# Side-chain requirements of an antibody Fv against ribosomal protein uL23

The chosen site on the bacterial large ribosomal subunit protein uL23 posed a problem of mixed chemistry. Exposed aliphatic and tryptophan side chains lay beside polar backbone groups and basic residues, so a binder had to cover nonpolar surface while compensating for the water it displaced from polar atoms.

Target sequence: MAELKGVYEHIRAPLVTEKATKLNAQNKYAFWVEKRSNKIEIKKAIEAVYKVKVTSINIINMKGKSKRLRWGQEGRKSSWKKAFVTLKEGDQIKIT

Starting Fv: VH: QVQLVQSGAEVKKPGASVKVSCKASGYTFTFYYINWVRQATGQGLEWMGWMLPYYGITGYAQKFQGRVTMTRNTSISTAYMELSSLRSEDTAVYYCARLYYDEDDPFFYYLDVWGQGTTVTVSS VL: QSVLTQPPSVSAAPGQKVTISCSGSSSNIGKDEVYWYQQLPGTAPKLLIYSNDERPSGIPDRFSGSKSGTSATLGITGLQTGDEADYYCGTPDFPRGARVVFGGGTKLTVL

Predicted structure:
Amino acid sequence: MAELKGVYEHIRAPLVTEKATKLNAQNKYAFWVEKRSNKIEIKKAIEAVYKVKVTSINIINMKGKSKRLRWGQEGRKSSWKKAFVTLKEGDQIKIT
Amino acid sequence: QVQLVQSGAEVKKPGASVKVSCKASGYTFTFYYINWVRQATGQGLEWMGWMLPYYGITGYAQKFQGRVTMTRNTSISTAYMELSSLRSEDTAVYYCARLYYDEDDPFFYYLDVWGQGTTVTVSS
Amino acid sequence: QSVLTQPPSVSAAPGQKVTISCSGSSSNIGKDEVYWYQQLPGTAPKLLIYSNDERPSGIPDRFSGSKSGTSATLGITGLQTGDEADYYCGTPDFPRGARVVFGGGTKLTVL
Repeated sequence: MAELKGVYEHIRAPLVTEKATKLNAQNKYAFWVEKRSNKIEIKKAIEAVYKVKVTSINIINMKGKSKRLRWGQEGRKSSWKKAFVTLKEGDQIKIT
Repeated sequence: QVQLVQSGAEVKKPGASVKVSCKASGYTFTFYYINWVRQATGQGLEWMGWMLPYYGITGYAQKFQGRVTMTRNTSISTAYMELSSLRSEDTAVYYCARLYYDEDDPFFYYLDVWGQGTTVTVSS
Repeated sequence: QSVLTQPPSVSAAPGQKVTISCSGSSSNIGKDEVYWYQQLPGTAPKLLIYSNDERPSGIPDRFSGSKSGTSATLGITGLQTGDEADYYCGTPDFPRGARVVFGGGTKLTVL
């Protein structure tokens, strides 16, 4: 539990959209990750959860969307971090 | 337009297994998580787990780990939930629900479409 | 015990206003968005409010949502007898992604 829990403190969810899944041909997979997490933590977490080898990670810091708040004031949803993770040839994100 | 249609009611004996189906229509099935949620009579909603059809990966609630299996057949846009070693306290209505999220704003993350429910009765 | 705490029941007369609270923590409501579901008797839950305060198409504006700190509130004005239902708050719960946590539910009685 502690080891798996520490791993999940870095990865919130895999992202699956039409655009993101087109990158699977390049062994690239999109993830929503914790803002405080760095490449090394994300790599270790993904390798532990999915039993794969990560060869590279590209991180994009995403702005939160603008949103109308109560009272007509403008606000912004929280910023977040997207990671594109490249796997070793032959490795895939799947459960057998 | 977006629909989840579940299989019919089941009556089972303790110790048996049940497999509930959930057929999706009106959207691209593989791009959205399917969650399973159950509700015993007069009780609240109990989250059981999720399955992401594109990859076939799952995440189960601790309570059901080892007894539940969530699968899919992408060619017919259908998700399945199988619960084994049934007990009387597993008597409940079982729902499938689509998890919507926005790839550009994952904080939009909610169960937007629900199946009609499948009543599973476990009795001797 | 539910991670999200709701009052077990609330009641009000037709035409009146009611609020339903949902109390959580910094690990859920404090950092993620809150959703509300309506469950009419004998039916599946239906999405009522998403993203703290947004209404899906077809949900009248007498239903409203808000969030402050680690708490969220569902407001219903102009109560109708058809609003008598169970109401659940929900939020993502990490780790493991794609998880949803529900409140214990609140039974609304319209007297």

All structures and effects on binding were computed, and none was measured. Numbering ran sequentially along each chain, with binder residues labelled VH or VL.

## 1. VH F107Y and VH F108A

Introducing VH F107Y and F108A improved predicted binding. In CDR-H3, VH Tyr107 kept the packing against target Trp32, Ser78 and Trp80 and added a hydrogen bond to the Ser79 backbone, while VH Ala108 gave up only a marginal contact with target Lys77. The new hydroxyl was a plausible cause, although neither change was tested alone. Both entered the parent sequence, the basis for subsequent designs.

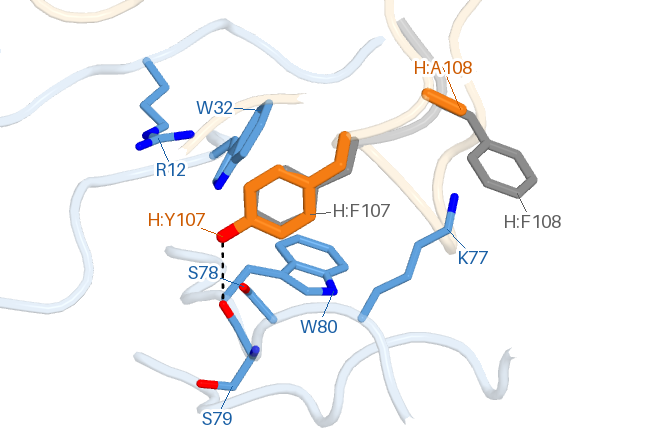
VH F107Y and F108A near target Trp32, Lys77, Ser79 and Trp80, with old side chains gray, new ones orange and target residues blue. Only one of the repeated predictions is pictured each time, with dashes for its possible hydrogen bonds; the text goes by what most predictions agree on, which may be fewer bonds.

## 2. VH Y55N and VH Y107F

Against the parent sequence, VH Y55N with Y107F was predicted to lose on binding. In CDR-H2, VH Tyr55 had covered target Val16 and Tyr29 and hydrogen-bonded to Asn24, whereas the shorter asparagine only grazed Thr21. VH Phe107 forfeited the bond to target Ser79. Either loss could have mattered, and neither change was kept.

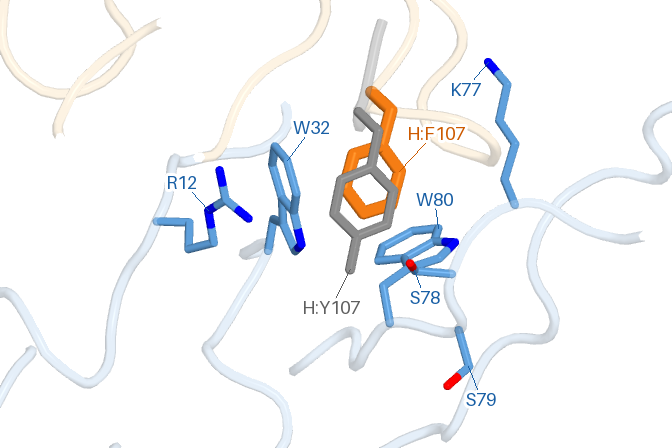
VH Y107F beside target Trp32, Ser78, Ser79 and Trp80.

## 3. VL K31L

Tighter binding was computed for VL K31L. The CDR-L1 lysine had formed a salt bridge with target Glu34 but also lay near the positive charge of target Arg12. Leucine made no persistent contact, suggesting that relief of repulsion outweighed the lost bridge. The change was carried forward.

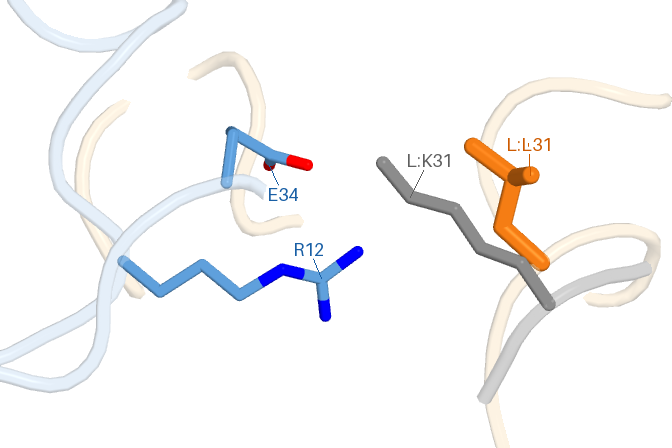
VL K31L with target Arg12 and Glu34.

## 4. VL F94L

With VL F94L, modelled binding deteriorated relative to the parent sequence. The CDR-L3 phenylalanine had rested against target Arg12 and Trp32, but leucine reached only Trp32. A flat aromatic face probably suited the arginine better, and phenylalanine was retained.

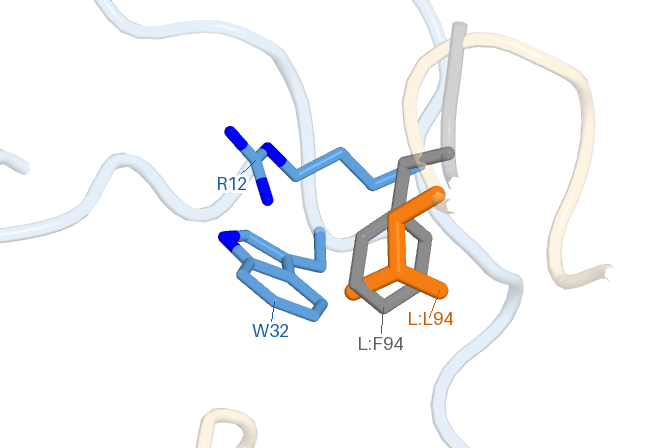
VL F94L beside target Arg12 and Trp32.

## 5. VH A108F and VL D53E

The prediction placed VH A108F with VL D53E far below the parent sequence. VH Phe108 packed against target Lys77, which alanine had scarcely reached. In CDR-L2, the longer VL Glu53 exchanged a salt bridge with target Lys67 for glancing contacts with Arg68 and Arg70. The links from VH Tyr107 to target Ser79 and from VL Asp32 to target Arg12 also disappeared. These polar losses probably contributed, but could not be assigned to either change, and both were discarded.

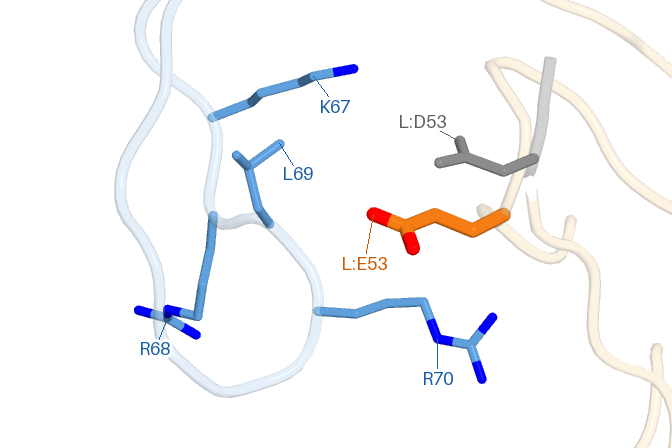
VL D53E near target Lys67, Arg68 and Arg70.

## 6. VL S51Q and VL F94M

Introducing VL S51Q and F94M brought a decline in predicted binding. Glutamine preserved the CDR-L2 hydrogen bond to target Lys77, and methionine still touched target Arg12 and Trp32. However, Lys77 lost its salt bridge with VL Glu33 and its packing with VH Asp105. Disturbance around that lysine or removal of the aromatic ring may have been responsible. The pair was dropped.

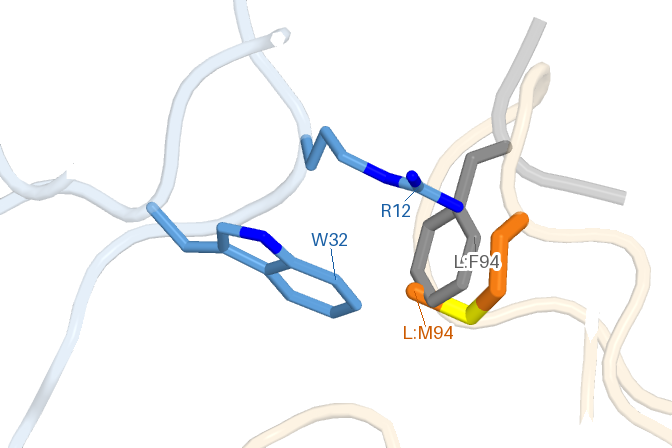
VL F94M with target Arg12 and Trp32.

## 7. VL P95S

Against the parent sequence, VL P95S won on predicted binding by a large margin. Both proline and serine at this CDR-L3 position merely brushed target Tyr8, so the contacts did not explain the gain. Releasing proline's backbone constraint may have let the loop settle more favorably. Serine joined the parent sequence.

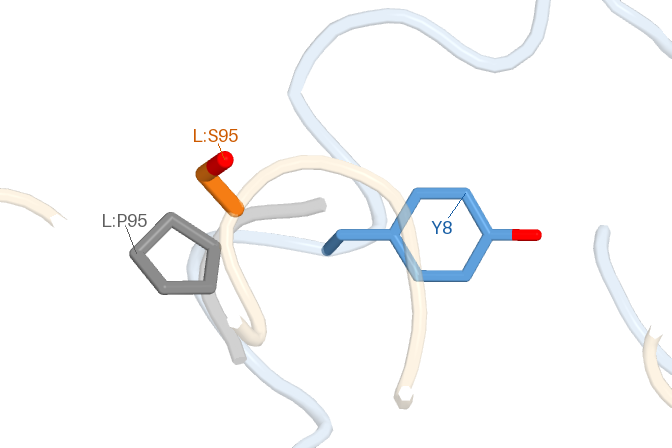
VL P95S near target Tyr8.

## 8. VH Y101M and VH E103T

Essentially unaltered binding was computed for VH Y101M with E103T. In CDR-H3, methionine traded the tyrosine's packing and backbone hydrogen bond at target Val16 for contacts with Ala13 and Leu15. Threonine lay against target Thr17, as glutamate had. Gains and losses may have balanced, and the parent sequence stood.

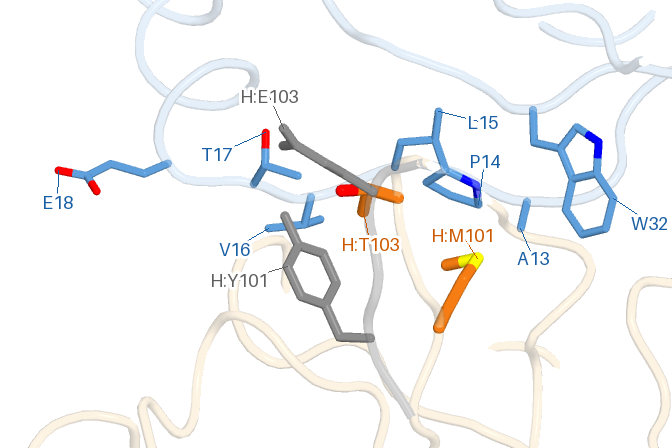
VH Y101M and E103T along target Ala13, Leu15, Val16 and Thr17.

## 9. VH Y54L and VL G97L

With VH Y54L and VL G97L, predicted binding deteriorated. In CDR-H2, VH Leu54 retained contact with target Val16 but lost the packing on Thr21 and the hydrogen bond to Asn24. In CDR-L3, VL Leu97 engaged target Tyr8 and Ile11, where glycine had only skimmed Tyr8. The added nonpolar contact apparently did not compensate, and neither change was adopted.

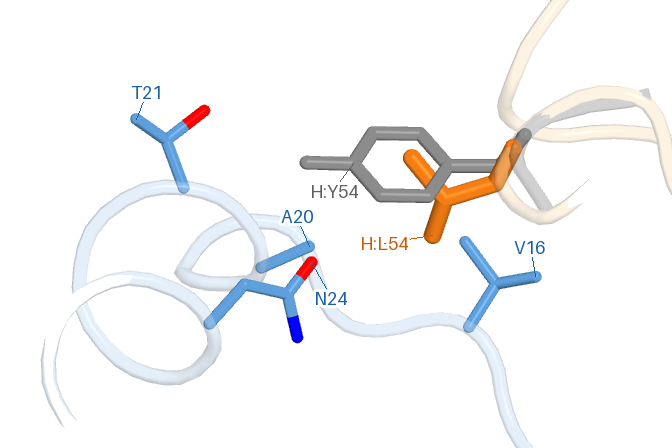
VH Y54L beside target Val16, Thr21 and Asn24.

## 10. VH Y33L

Modelling placed VH Y33L far below the parent sequence. The CDR-H1 tyrosine had hydrogen-bonded to the backbone of target Pro14, whereas leucine only grazed Val16. The Fv shifted, and VH Phe31 and Tyr54 lost their packing against target Val16. The tyrosine therefore seemed to position neighboring residues, and it was retained.

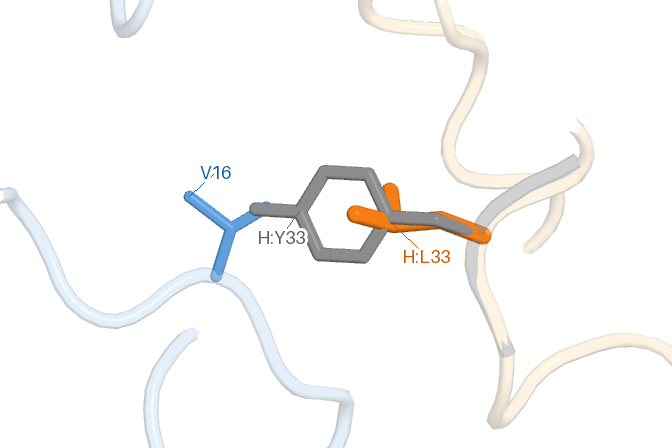
VH Y33L near target Val16, with the old binder superimposed on the new pose.

## 11. VL A98V

Introducing VL A98V lowered predicted binding. The CDR-L3 alanine had lightly touched target Arg12 and Ala13, and valine packed more fully against Ala13. The contacts did not account for the decline, though the loop may have accommodated extra bulk poorly. Alanine stayed.

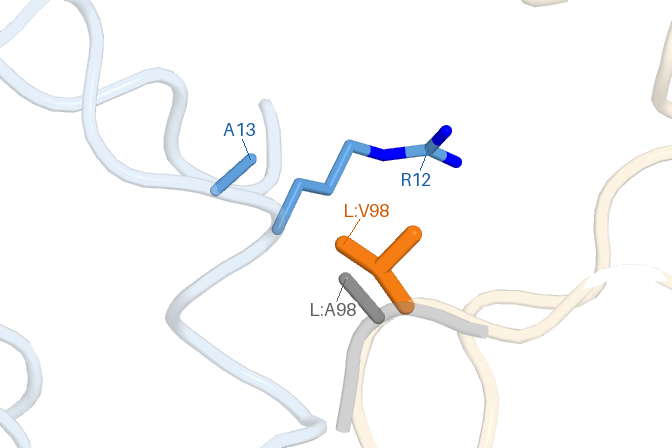
VL A98V beside target Arg12 and Ala13.

## 12. VL A98Y

Against the parent sequence, VL A98Y was expected to lose on binding. Despite its size, tyrosine made only slight contact with target Arg12 and gave up alanine's contact with Ala13. Together with the valine design, this suggested a preference for a small residue, and the change was rejected.

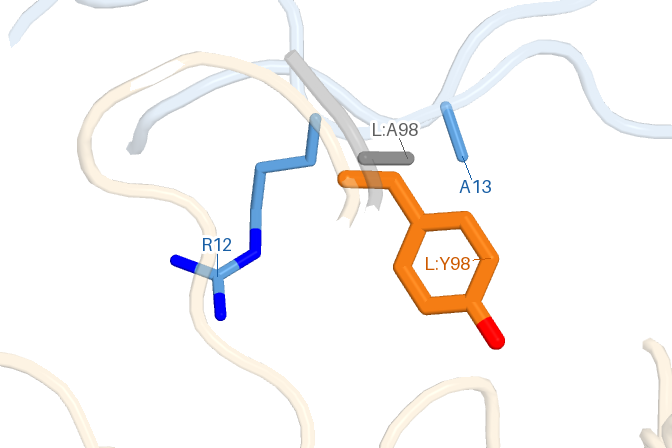
VL A98Y with target Arg12 and Ala13.

## 13. VH D104Y

Little difference in binding was computed for VH D104Y. The CDR-H3 aspartate had made marginal contacts with target Lys65 and Trp80. Tyrosine instead leaned on target Met62, while VH Tyr101 lost packing against target Val16. The position appeared tolerant, but the parent sequence was left unchanged.

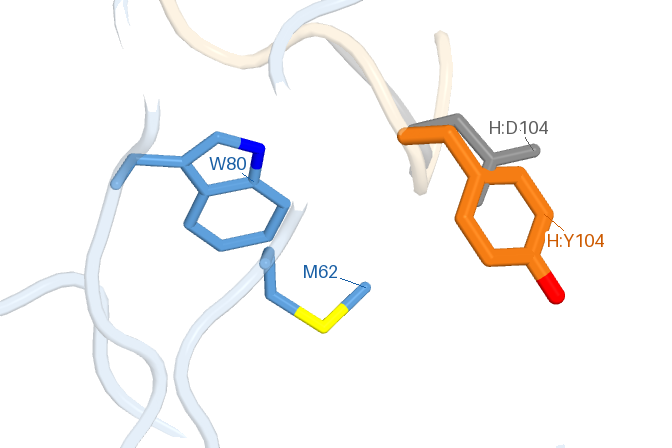
VH D104Y near target Met62 and Trp80.

## 14. VL F94Y

With VL F94Y, modelled binding deteriorated sharply. Tyrosine met target Arg12 and Trp32 as phenylalanine had, and the only contact lost was between VH Ile57 and target Pro14. This hardly explained so large an effect, although the hydroxyl may have been shielded from water without finding a partner. The change was discarded.

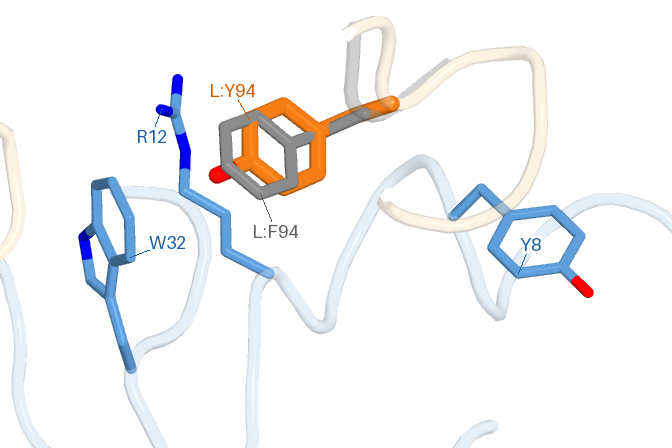
VL F94Y among target Tyr8, Arg12 and Trp32.

## 15. VL S95G

The calculation placed VL S95G below the parent sequence. Glycine brushed target Tyr8, as serine had, and also Glu9, while VL Ser51 lost its hydrogen bond to target Lys77. Since serine outperformed both proline and glycine, the loop may have favored intermediate flexibility. Serine was kept.

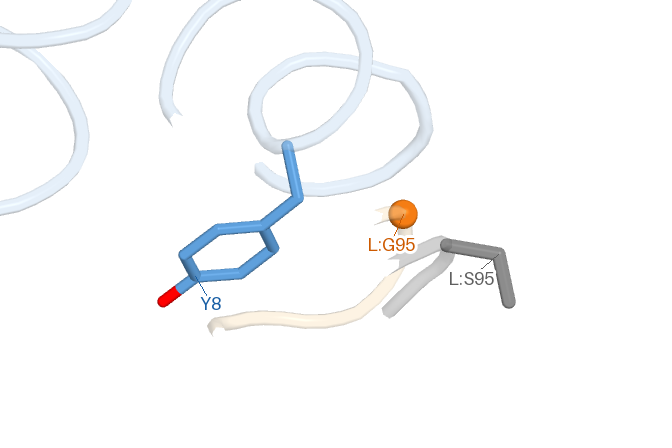
VL S95G near target Tyr8.

## The preferred design and its interface

The best design combined VH F107Y and F108A with VL K31L and P95S. It was predicted to bind far better than the starting Fv, and its interface was modelled with confidence.

Final Fv: VH: QVQLVQSGAEVKKPGASVKVSCKASGYTFTFYYINWVRQATGQGLEWMGWMLPYYGITGYAQKFQGRVTMTRNTSISTAYMELSSLRSEDTAVYYCARLYYDEDDPYAYYLDVWGQGTTVTVSS VL: QSVLTQPPSVSAAPGQKVTISCSGSSSNIGLDEVYWYQQLPGTAPKLLIYSNDERPSGIPDRFSGSKSGTSATLGITGLQTGDEADYYCGTPDFSRGARVVFGGGTKLTVL

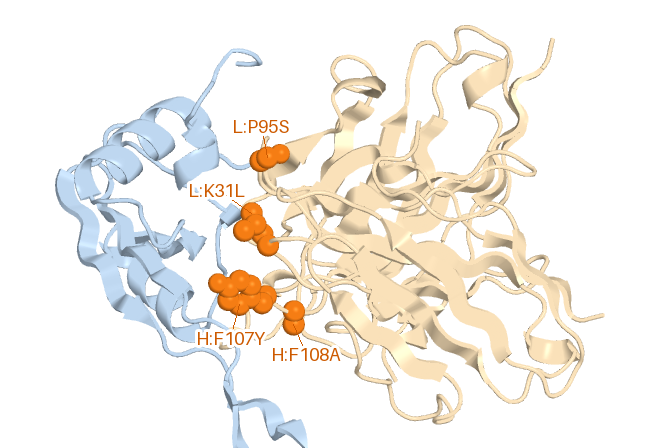
The final complex, with the target pale blue, the binder pale orange and side chains differing from the start as orange spheres.

The predictions favored tyrosines where nonpolar surface adjoined hydrogen-bonding groups: VH Tyr33 at the target Pro14 backbone, VH Tyr54 and Tyr55 around target Val16 and Asn24, and VH Tyr107 at target Trp32, Ser79 and Trp80. Of these, only VH Tyr33 was tested alone. Against target Arg12 and Trp32, VL position 94 fared best as phenylalanine.

Acidic residues met the basic parts of the site, with VH Asp102 at target Lys65, VH Asp105 and VL Glu33 at target Lys77, VL Asp32 at target Arg12, and VL Asp53 at target Lys67. VH positions 101, 103 and 104 tolerated the replacements tried. Finally, the predictions favored an uncharged residue at VL 31, serine at VL 95 and alanine at VL 98. They disfavored positive charge beside target Arg12, a hydroxyl on the VL 94 ring, proline or glycine at VL 95, and added bulk at VL 98.